The target was an integron gene cassette protein from Planctomycetia, or possibly one domain of it.

Target sequence: MKTHLHVLVPTSTTLLGIVDAMEAILAPYRLKHDDTSQPNWQFDYLCLFEATLRCDETDAELPSEMHHYAGYISRVDRLRADVSAAAIVTPDGVWHDIHDFGYSMMNAAESNAAAQKKWSSYYRQLLENNPDCWVIETWAHS

Its site combined helices, bearing Leu16, Asp20, Glu23 and Tyr72, with strands and a loop, bearing Tyr45, Phe49 and Trp139. A 68-residue minibinder met this surface with two helices and served as the first incumbent.

Starting binder: SREEALAKLARLREREARYQRNIVRFFRDDDDDDDEMSEDEEEKARFARERLSQFFGFFYDAIERLLQ

A model of the two together, with the target as the first chain:
């Protein structure tokens, strides 16, 4: 399974250390030694495959060279209103997931559409509650 | 310090190598059990690896300037 994942880290994190910070906050959710009985695992590896983050405003906090690669990293308060993901990890280390809202491959499409609407609203609320963060886009494989 | 910058550069290069391998795994898992990627998938993976190299290149350049 491939999960579109966003990770929030505080803006006190330097850009040079931001990938370290992402991996640290995700570490509790990584599958170790292929032990699928491990509680709370969510992924076995990460992929930085398609960087699609979009900003409505110029991101003056990033160096100009980095604007070509801004799809991986942005400030939360600069994101476009249509930005979303299937999961987000907040700075307190909690994994929030669309499946917590009743989304499942076993559901009818109408039920999944309702779950997605609830998730989108909750996702927006999580961003609004964490405005002083970087958002990092990655993909979690499981 | 110079030692700290060199250590950070080495960690970043190792991390990029891991993410580069992960791109190949990611596209293979998106298909049937066949180990061969289609031409379309090969192109997407090549493009993703190029973007990733450019992304990490920003960090390498910033650290190398500190070593200058």
């Amino acid at each position: 399974m491939k999960t579109h994942l966003h990770v929030l880290v505080p803006t006190s994190t330097t850009l040079l250390g931001i990938v370290d910070a992402m991996e640290a906050i995700l570490a509790p959710y990584r599958l170790k030694h292929d032990d699928t009985s491990q509680p709370n695992w969510q992924f076995d590896y990460l992929c930085l495959f398609e960087a699609t983050l979009r900003c409505d405003e110029t991101d003056a906090e990033l160096p100009s060279e980095m604007h070509h690669y801004a799809g991986y990293i942005s400030r939360v308060d600069r994101l476009r209103a249509d930005v979303s993901a299937a999961a987000i990890v907040t700075p307190d280390g909690v994994w929030h997931d669309i499946h917590d809202f009743g989304y499942s491959m076993m559901n009818a499409a109408e039920s999944n559409a309702a779950a997605q609407k609830k998730w989108s609203s909750y996702y927006r609320q999580l961003l609004e509650n964490n405005p002083d963060c970087w958002v990092i886009e990655t993909w979690a494989h499981s | 310090s110079r030692e700290e910058a060199l250590a950070k550069l080495a960690r970043l290069r190792e991390r990029e190598a891991r993410y580069q391998r992960n791109i190949v795994r990611f596209f293979r898992d998106d298909d049937d059990d066949d180990d061969e990627m289609s031409e379309d998938e090969e192109e997407k993976a090549r493009f993703a690896r190029e973007r990733l190299s450019q992304f990490f290149g920003f960090f390498y350049d910033a650290i190398e300037r500190l070593l200058q």

All structures and effects of replacements were inferred by computation, not measured.

The first variant was Tyr19→Arg + Asn22→Tyr, in the binder's first helix. Tyr19 had hydrogen-bonded to the target's Glu23 and touched Leu46 and Leu48; Asn22 had met Tyr45 and the Leu46 backbone. The predicted result was far poorer binding. No reliable pose emerged, perhaps because both hydrogen bonds were disturbed.

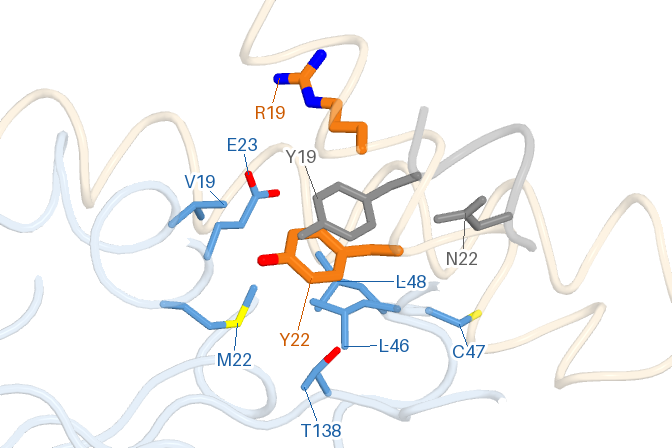
Tyr19→Arg + Asn22→Tyr, laid onto the earlier pose near target Glu23, Leu46 and Leu48, with old side chains gray, new ones orange and target residues blue. The close-ups each come from a single predicted structure, whose polar contacts are dashed; the text goes by what most predictions agree on, which may be fewer bonds.

Arg25→Trp + Ala48→Leu enlarged residues touching the target's Tyr45 and Phe49, respectively. Predicted association was strongly disfavored relative to the incumbent. Both contacts survived and salt bridges appeared elsewhere, so the contacts did not explain the loss.

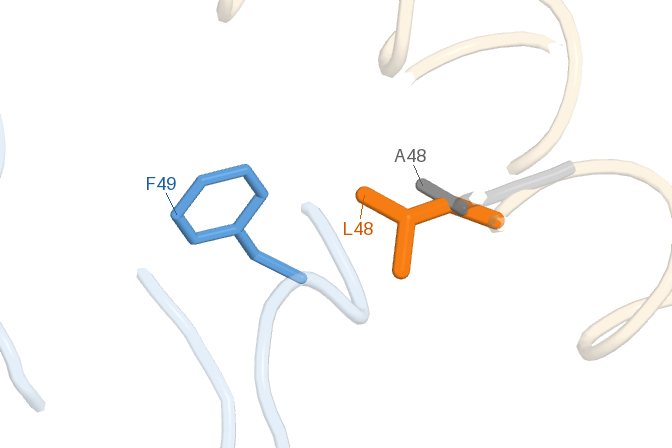
Ala48→Leu beside target Phe49.

In Arg15→Lys + Asn22→Ile, the arginine had touched the target's Val19 and formed salt bridges with Asp20 and Glu23, while the asparagine had bonded to the Leu46 backbone. The expected effect on affinity was severely detrimental. The binder could not be placed reliably. Lysine may span two carboxylates less well, and isoleucine's side chain cannot hydrogen-bond.

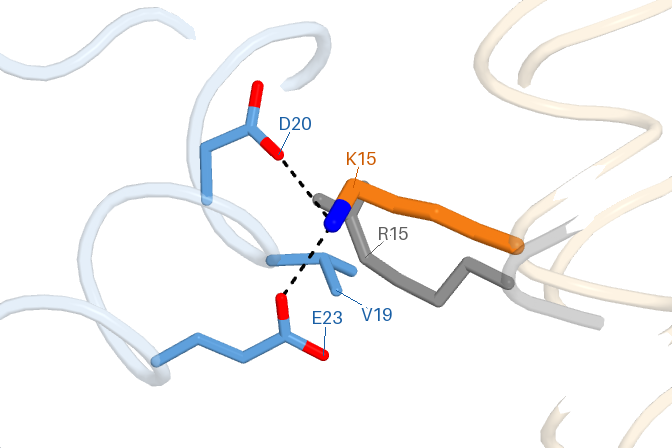
Arg15→Lys beside target Val19, Asp20 and Glu23.

Tyr19→Trp + Arg25→Tyr altered the binder's partners for target Glu23 and Tyr45. The pair greatly weakened predicted affinity. The pose was uncertain; tryptophan, though aromatic, lacks the hydroxyl that probably engaged Glu23.

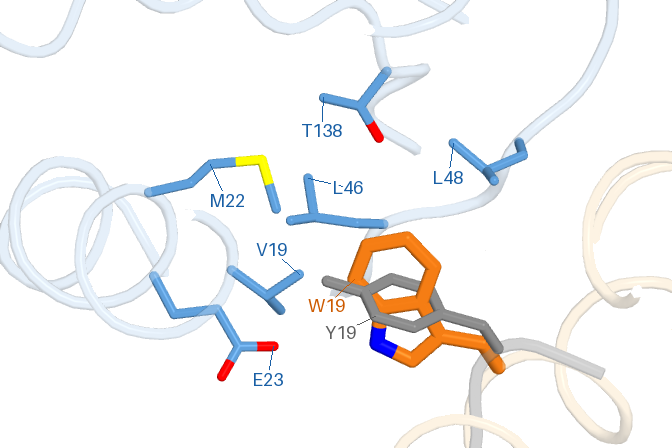
Tyr19→Trp near target Glu23, Leu46 and Leu48.

Ala48→Val + Phe59→Leu changed the second helix, where Ala48 had touched the target's Phe49, and Phe59 its Leu15 and Leu16. Modelled binding came out poorer. Val48 kept its contact, Leu59 reached only Leu16, and binder Phe55 lost target Tyr72. Thinner packing or valine's poor fit to a helix could have contributed.

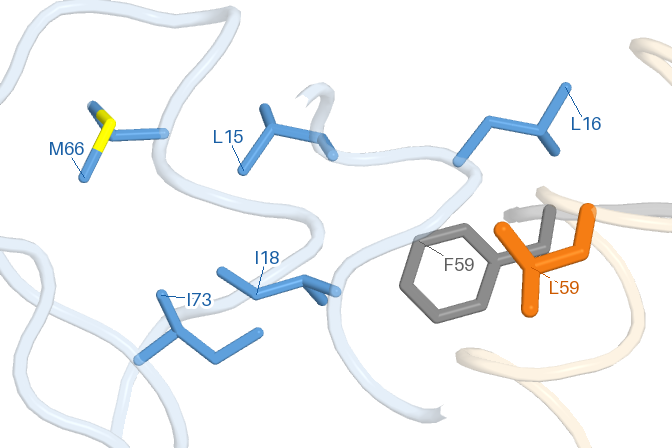
Phe59→Leu near target Leu15 and Leu16.

In Arg51→His + Leu52→Phe, the arginine had only grazed the target's Ala51 and Tyr72, and the leucine had rested on Leu48. Association was predicted to be heavily disfavored. No dependable pose remained, possibly because two rigid rings crowded the interface.

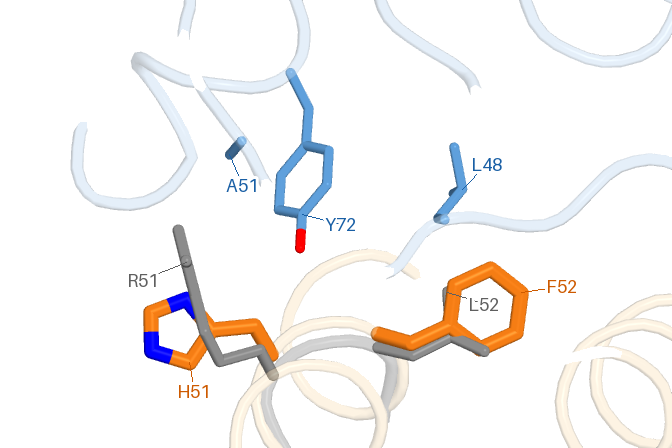
Arg51→His + Leu52→Phe near target Leu48, Ala51 and Tyr72.

Phe27→Gln + Phe59→Asp replaced rings lying against the target's Phe49 and its Leu15 and Leu16. The computed effect on affinity was very damaging. The placement became uncertain, plausibly because polar groups are costly to bury against hydrocarbon.

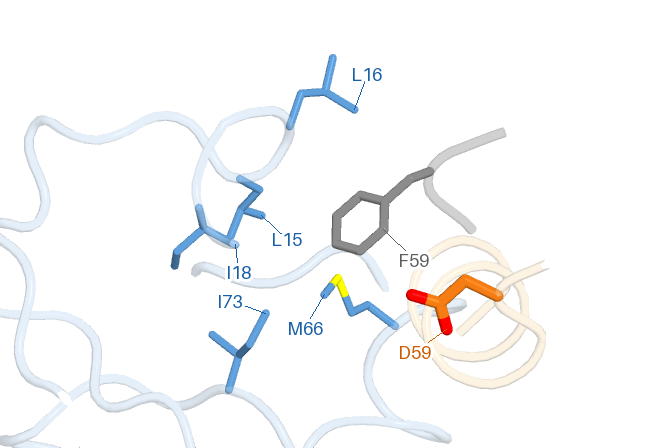
Phe59→Asp, laid onto the earlier pose near target Leu15 and Leu16.

Phe26→Trp + Phe59→Leu came next. Phe26 had lain among the target's Lys2, Cys47, Phe49 and Trp139, with backbone hydrogen bonds to Lys2 and Tyr45; Phe59 had covered Leu15 and Leu16. Predicted affinity improved, and this variant became the incumbent. Trp26 kept those contacts and added packing against Tyr45 and His141, while Leu59 met Leu16 and Tyr69. Binder Arg51 and Leu52 also engaged target Glu50 and Tyr72, respectively. The larger indole probably filled its hollow better, though neither replacement was tested alone.

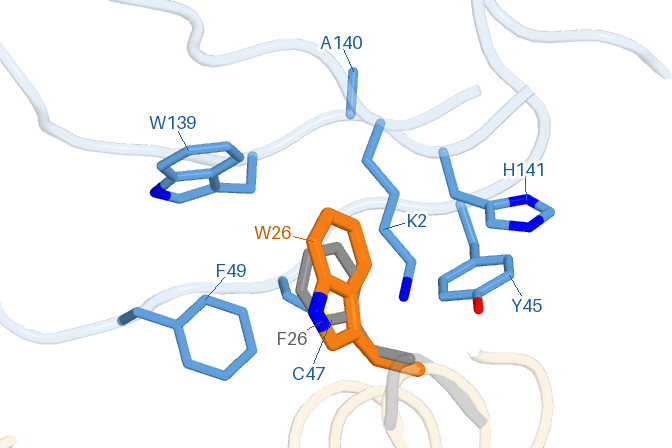
Phe26→Trp among target Lys2, Tyr45, Cys47, Phe49, Trp139 and His141.

Tyr19→Lys + Ala62→Leu changed the tyrosine contacting target Glu23, Leu46 and Leu48, and an alanine just brushing Leu16. The prediction was for much poorer binding. No pose was trustworthy. Lysine could complement Glu23 but, like arginine, presumably could not supply the ring's packing.

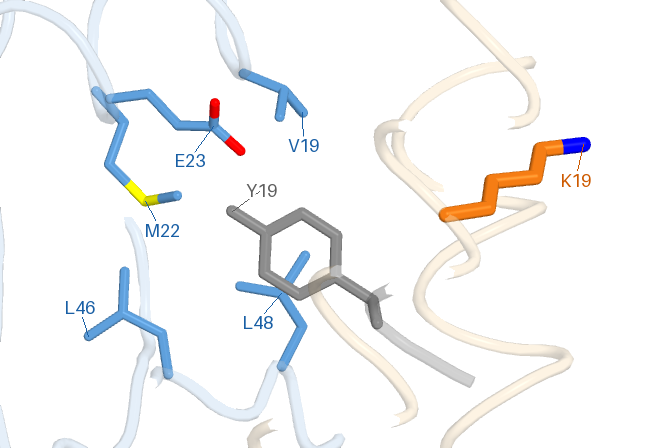
Tyr19→Lys, laid onto the earlier pose near target Glu23, Leu46 and Leu48.

Trp26→Glu + Phe58→Asp put acids in place of the indole beside target Phe49 and Trp139 and a ring touching His68 and Tyr69. Modelled association fell far behind the incumbent's. The binder found no definite position, likely because small charged groups could not replace aromatic surface.

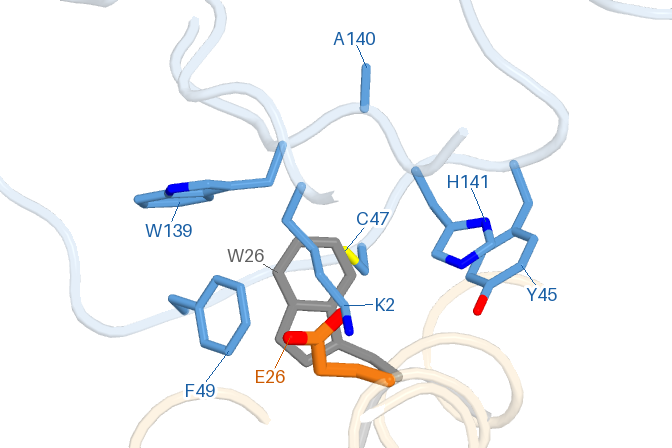
Trp26→Glu near target Tyr45, Phe49, Trp139 and His141.

Arg51→Asn + Leu59→Ala shortened the salt-bridge partner of target Glu50 and the leucine against Leu16 and Tyr69. The expected effect on affinity was sharply detrimental. Asn51 touched Tyr72 instead, Ala59 scarcely reached its neighbors, and binder Trp26 lost its packing with target Tyr45. Lost charge and lost bulk may both have mattered.

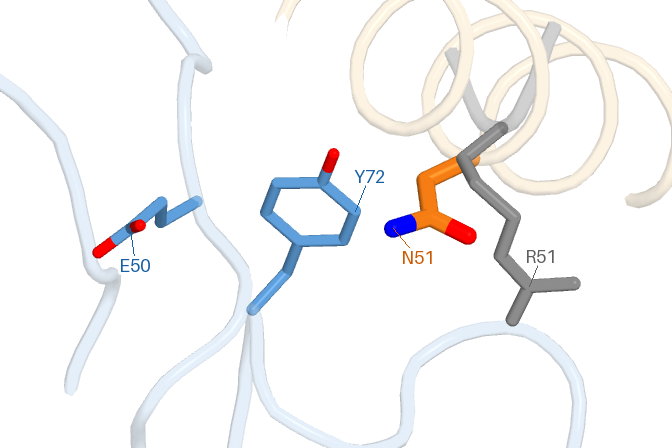
Arg51→Asn near target Glu50 and Tyr72.

Glu3→Ala + Arg51→Gln paired a position lacking steady target contact with the arginine bridging to target Glu50. This weakened predicted affinity. Gln51 settled against Tyr72 without the salt bridge, and binder Leu52 lost its backbone bond to that tyrosine. Since Ala3 also stayed clear of the target, losing the arginine was the likelier cause.

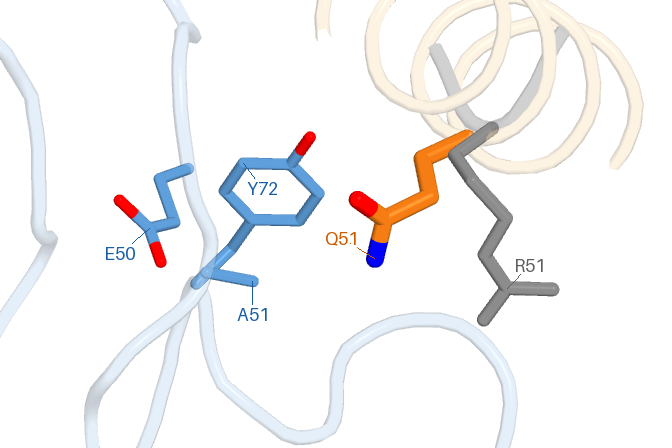
Arg51→Gln near target Glu50, Ala51 and Tyr72.

In Phe55→Tyr + Leu59→Ile, the phenylalanine had nestled among the target's Val19, Tyr69, Tyr72 and Ile73, and the leucine against Leu16 and Tyr69. Computed binding was far poorer. Tyr55 retained only Val19 and Tyr69, Ile59 only Leu16, and the bridge to Glu50 vanished. The added hydroxyl or isoleucine's branching may have disrupted a close fit.

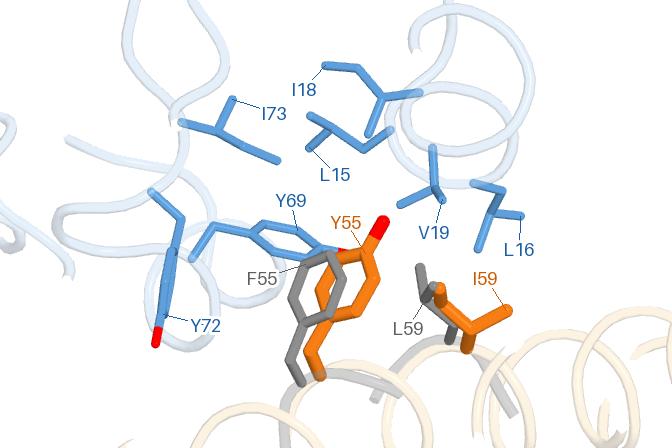
Phe55→Tyr + Leu59→Ile near target Leu16, Val19, Tyr69, Tyr72 and Ile73.

Lys8→Thr + Ala62→Glu involved a lysine with no steady target contact and the alanine skimming target Leu16. Predicted association was favored over the incumbent, which this variant succeeded. Thr8 remained out of contact and Glu62 hardly met Leu16. Binder Arg11 gained packing with target Asp20, while Leu59 lost Tyr69. These shifts offered no clear explanation.

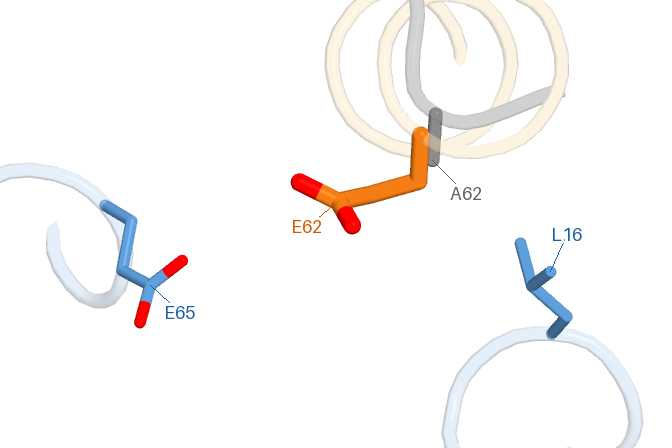
Ala62→Glu near target Leu16 and Glu65.

Arg51→Ala + Phe58→Ile removed an arginine now linked to the target's Glu50, His67 and Tyr72, and a ring against Leu15, Glu65 and Tyr69. The modelled effect on affinity was strongly detrimental. Ala51 merely grazed Tyr72, and Ile58 kept only Tyr69, suggesting that both were too short.

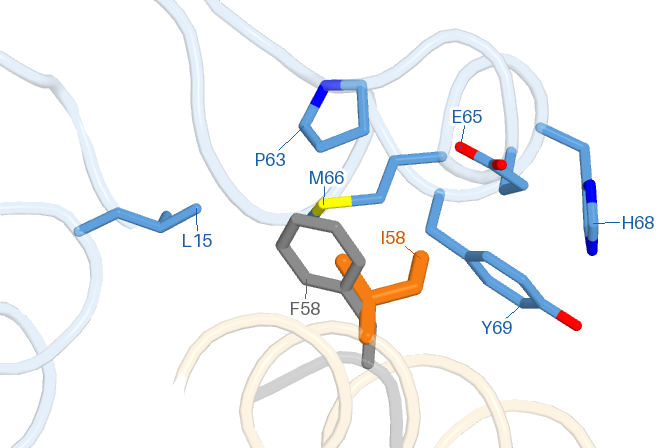
Phe58→Ile near target Leu15, Glu65 and Tyr69.

Leu12→Asn + Glu39→Pro changed a leucine lightly touching target Leu16 and a second-helix glutamate with no steady contact. Predicted affinity weakened. Neither new residue engaged the target, and binder Arg51 lost its bridge to Glu50. Both residues tend to destabilize helices, so the effect may have been indirect.

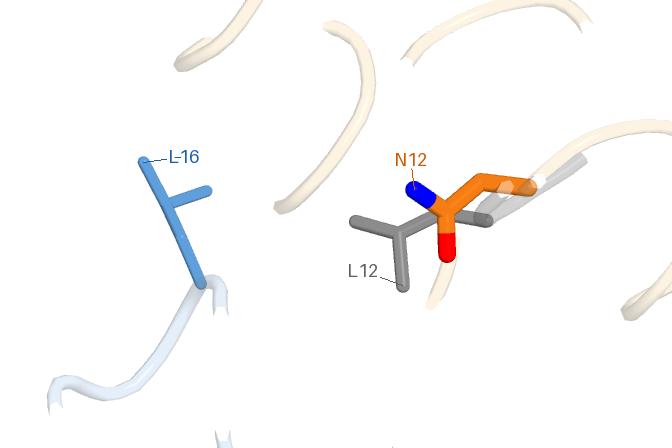
Leu12→Asn near target Leu16.

The best design therefore carried Lys8→Thr + Phe26→Trp + Phe59→Leu + Ala62→Glu. It was predicted to bind far better than the starting binder, with a confidently modelled interface.

Final binder: SREEALATLARLREREARYQRNIVRWFRDDDDDDDEMSEDEEEKARFARERLSQFFGFLYDEIERLLQ

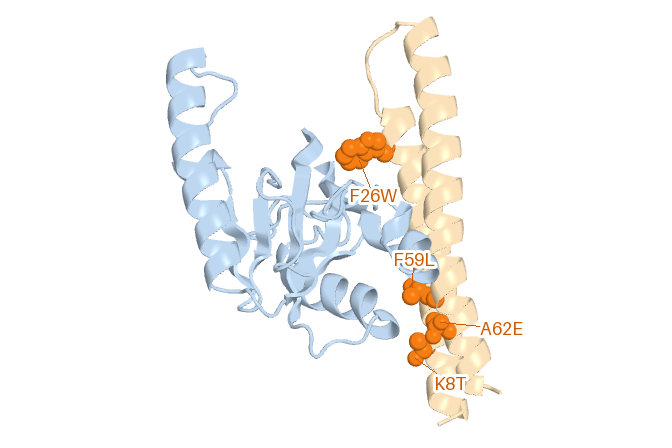
The final complex, with the target pale blue, the binder pale orange and side chains differing from the start as orange spheres.

Although paired replacements left individual contributions uncertain, the predictions favored two hydrophobic clusters flanked by polar contacts. In one, binder Trp26 filled the hollow by target Tyr45, Phe49, Trp139 and His141, with binder Ile23, Phe27 and a small Ala48 around Phe49. In the other, binder Leu52, Phe55, Phe58 and Leu59 covered the surface formed by target Leu15, Leu16, Val19, Tyr69 and Tyr72.

Binder arginines at 11, 15 and 18 complemented target Asp20 and Glu23, while those at 25 and 51 paired with Asp44 and Glu50. Binder position 19 appeared to need tyrosine's ring and hydroxyl, and position 22 asparagine's bond to the target backbone. The predictions argued against acids in either cluster, extra bulk at binder positions 48 and 52, a hydroxyl at 55, shortening the arginine at 51, and helix-weakening residues even outside the interface.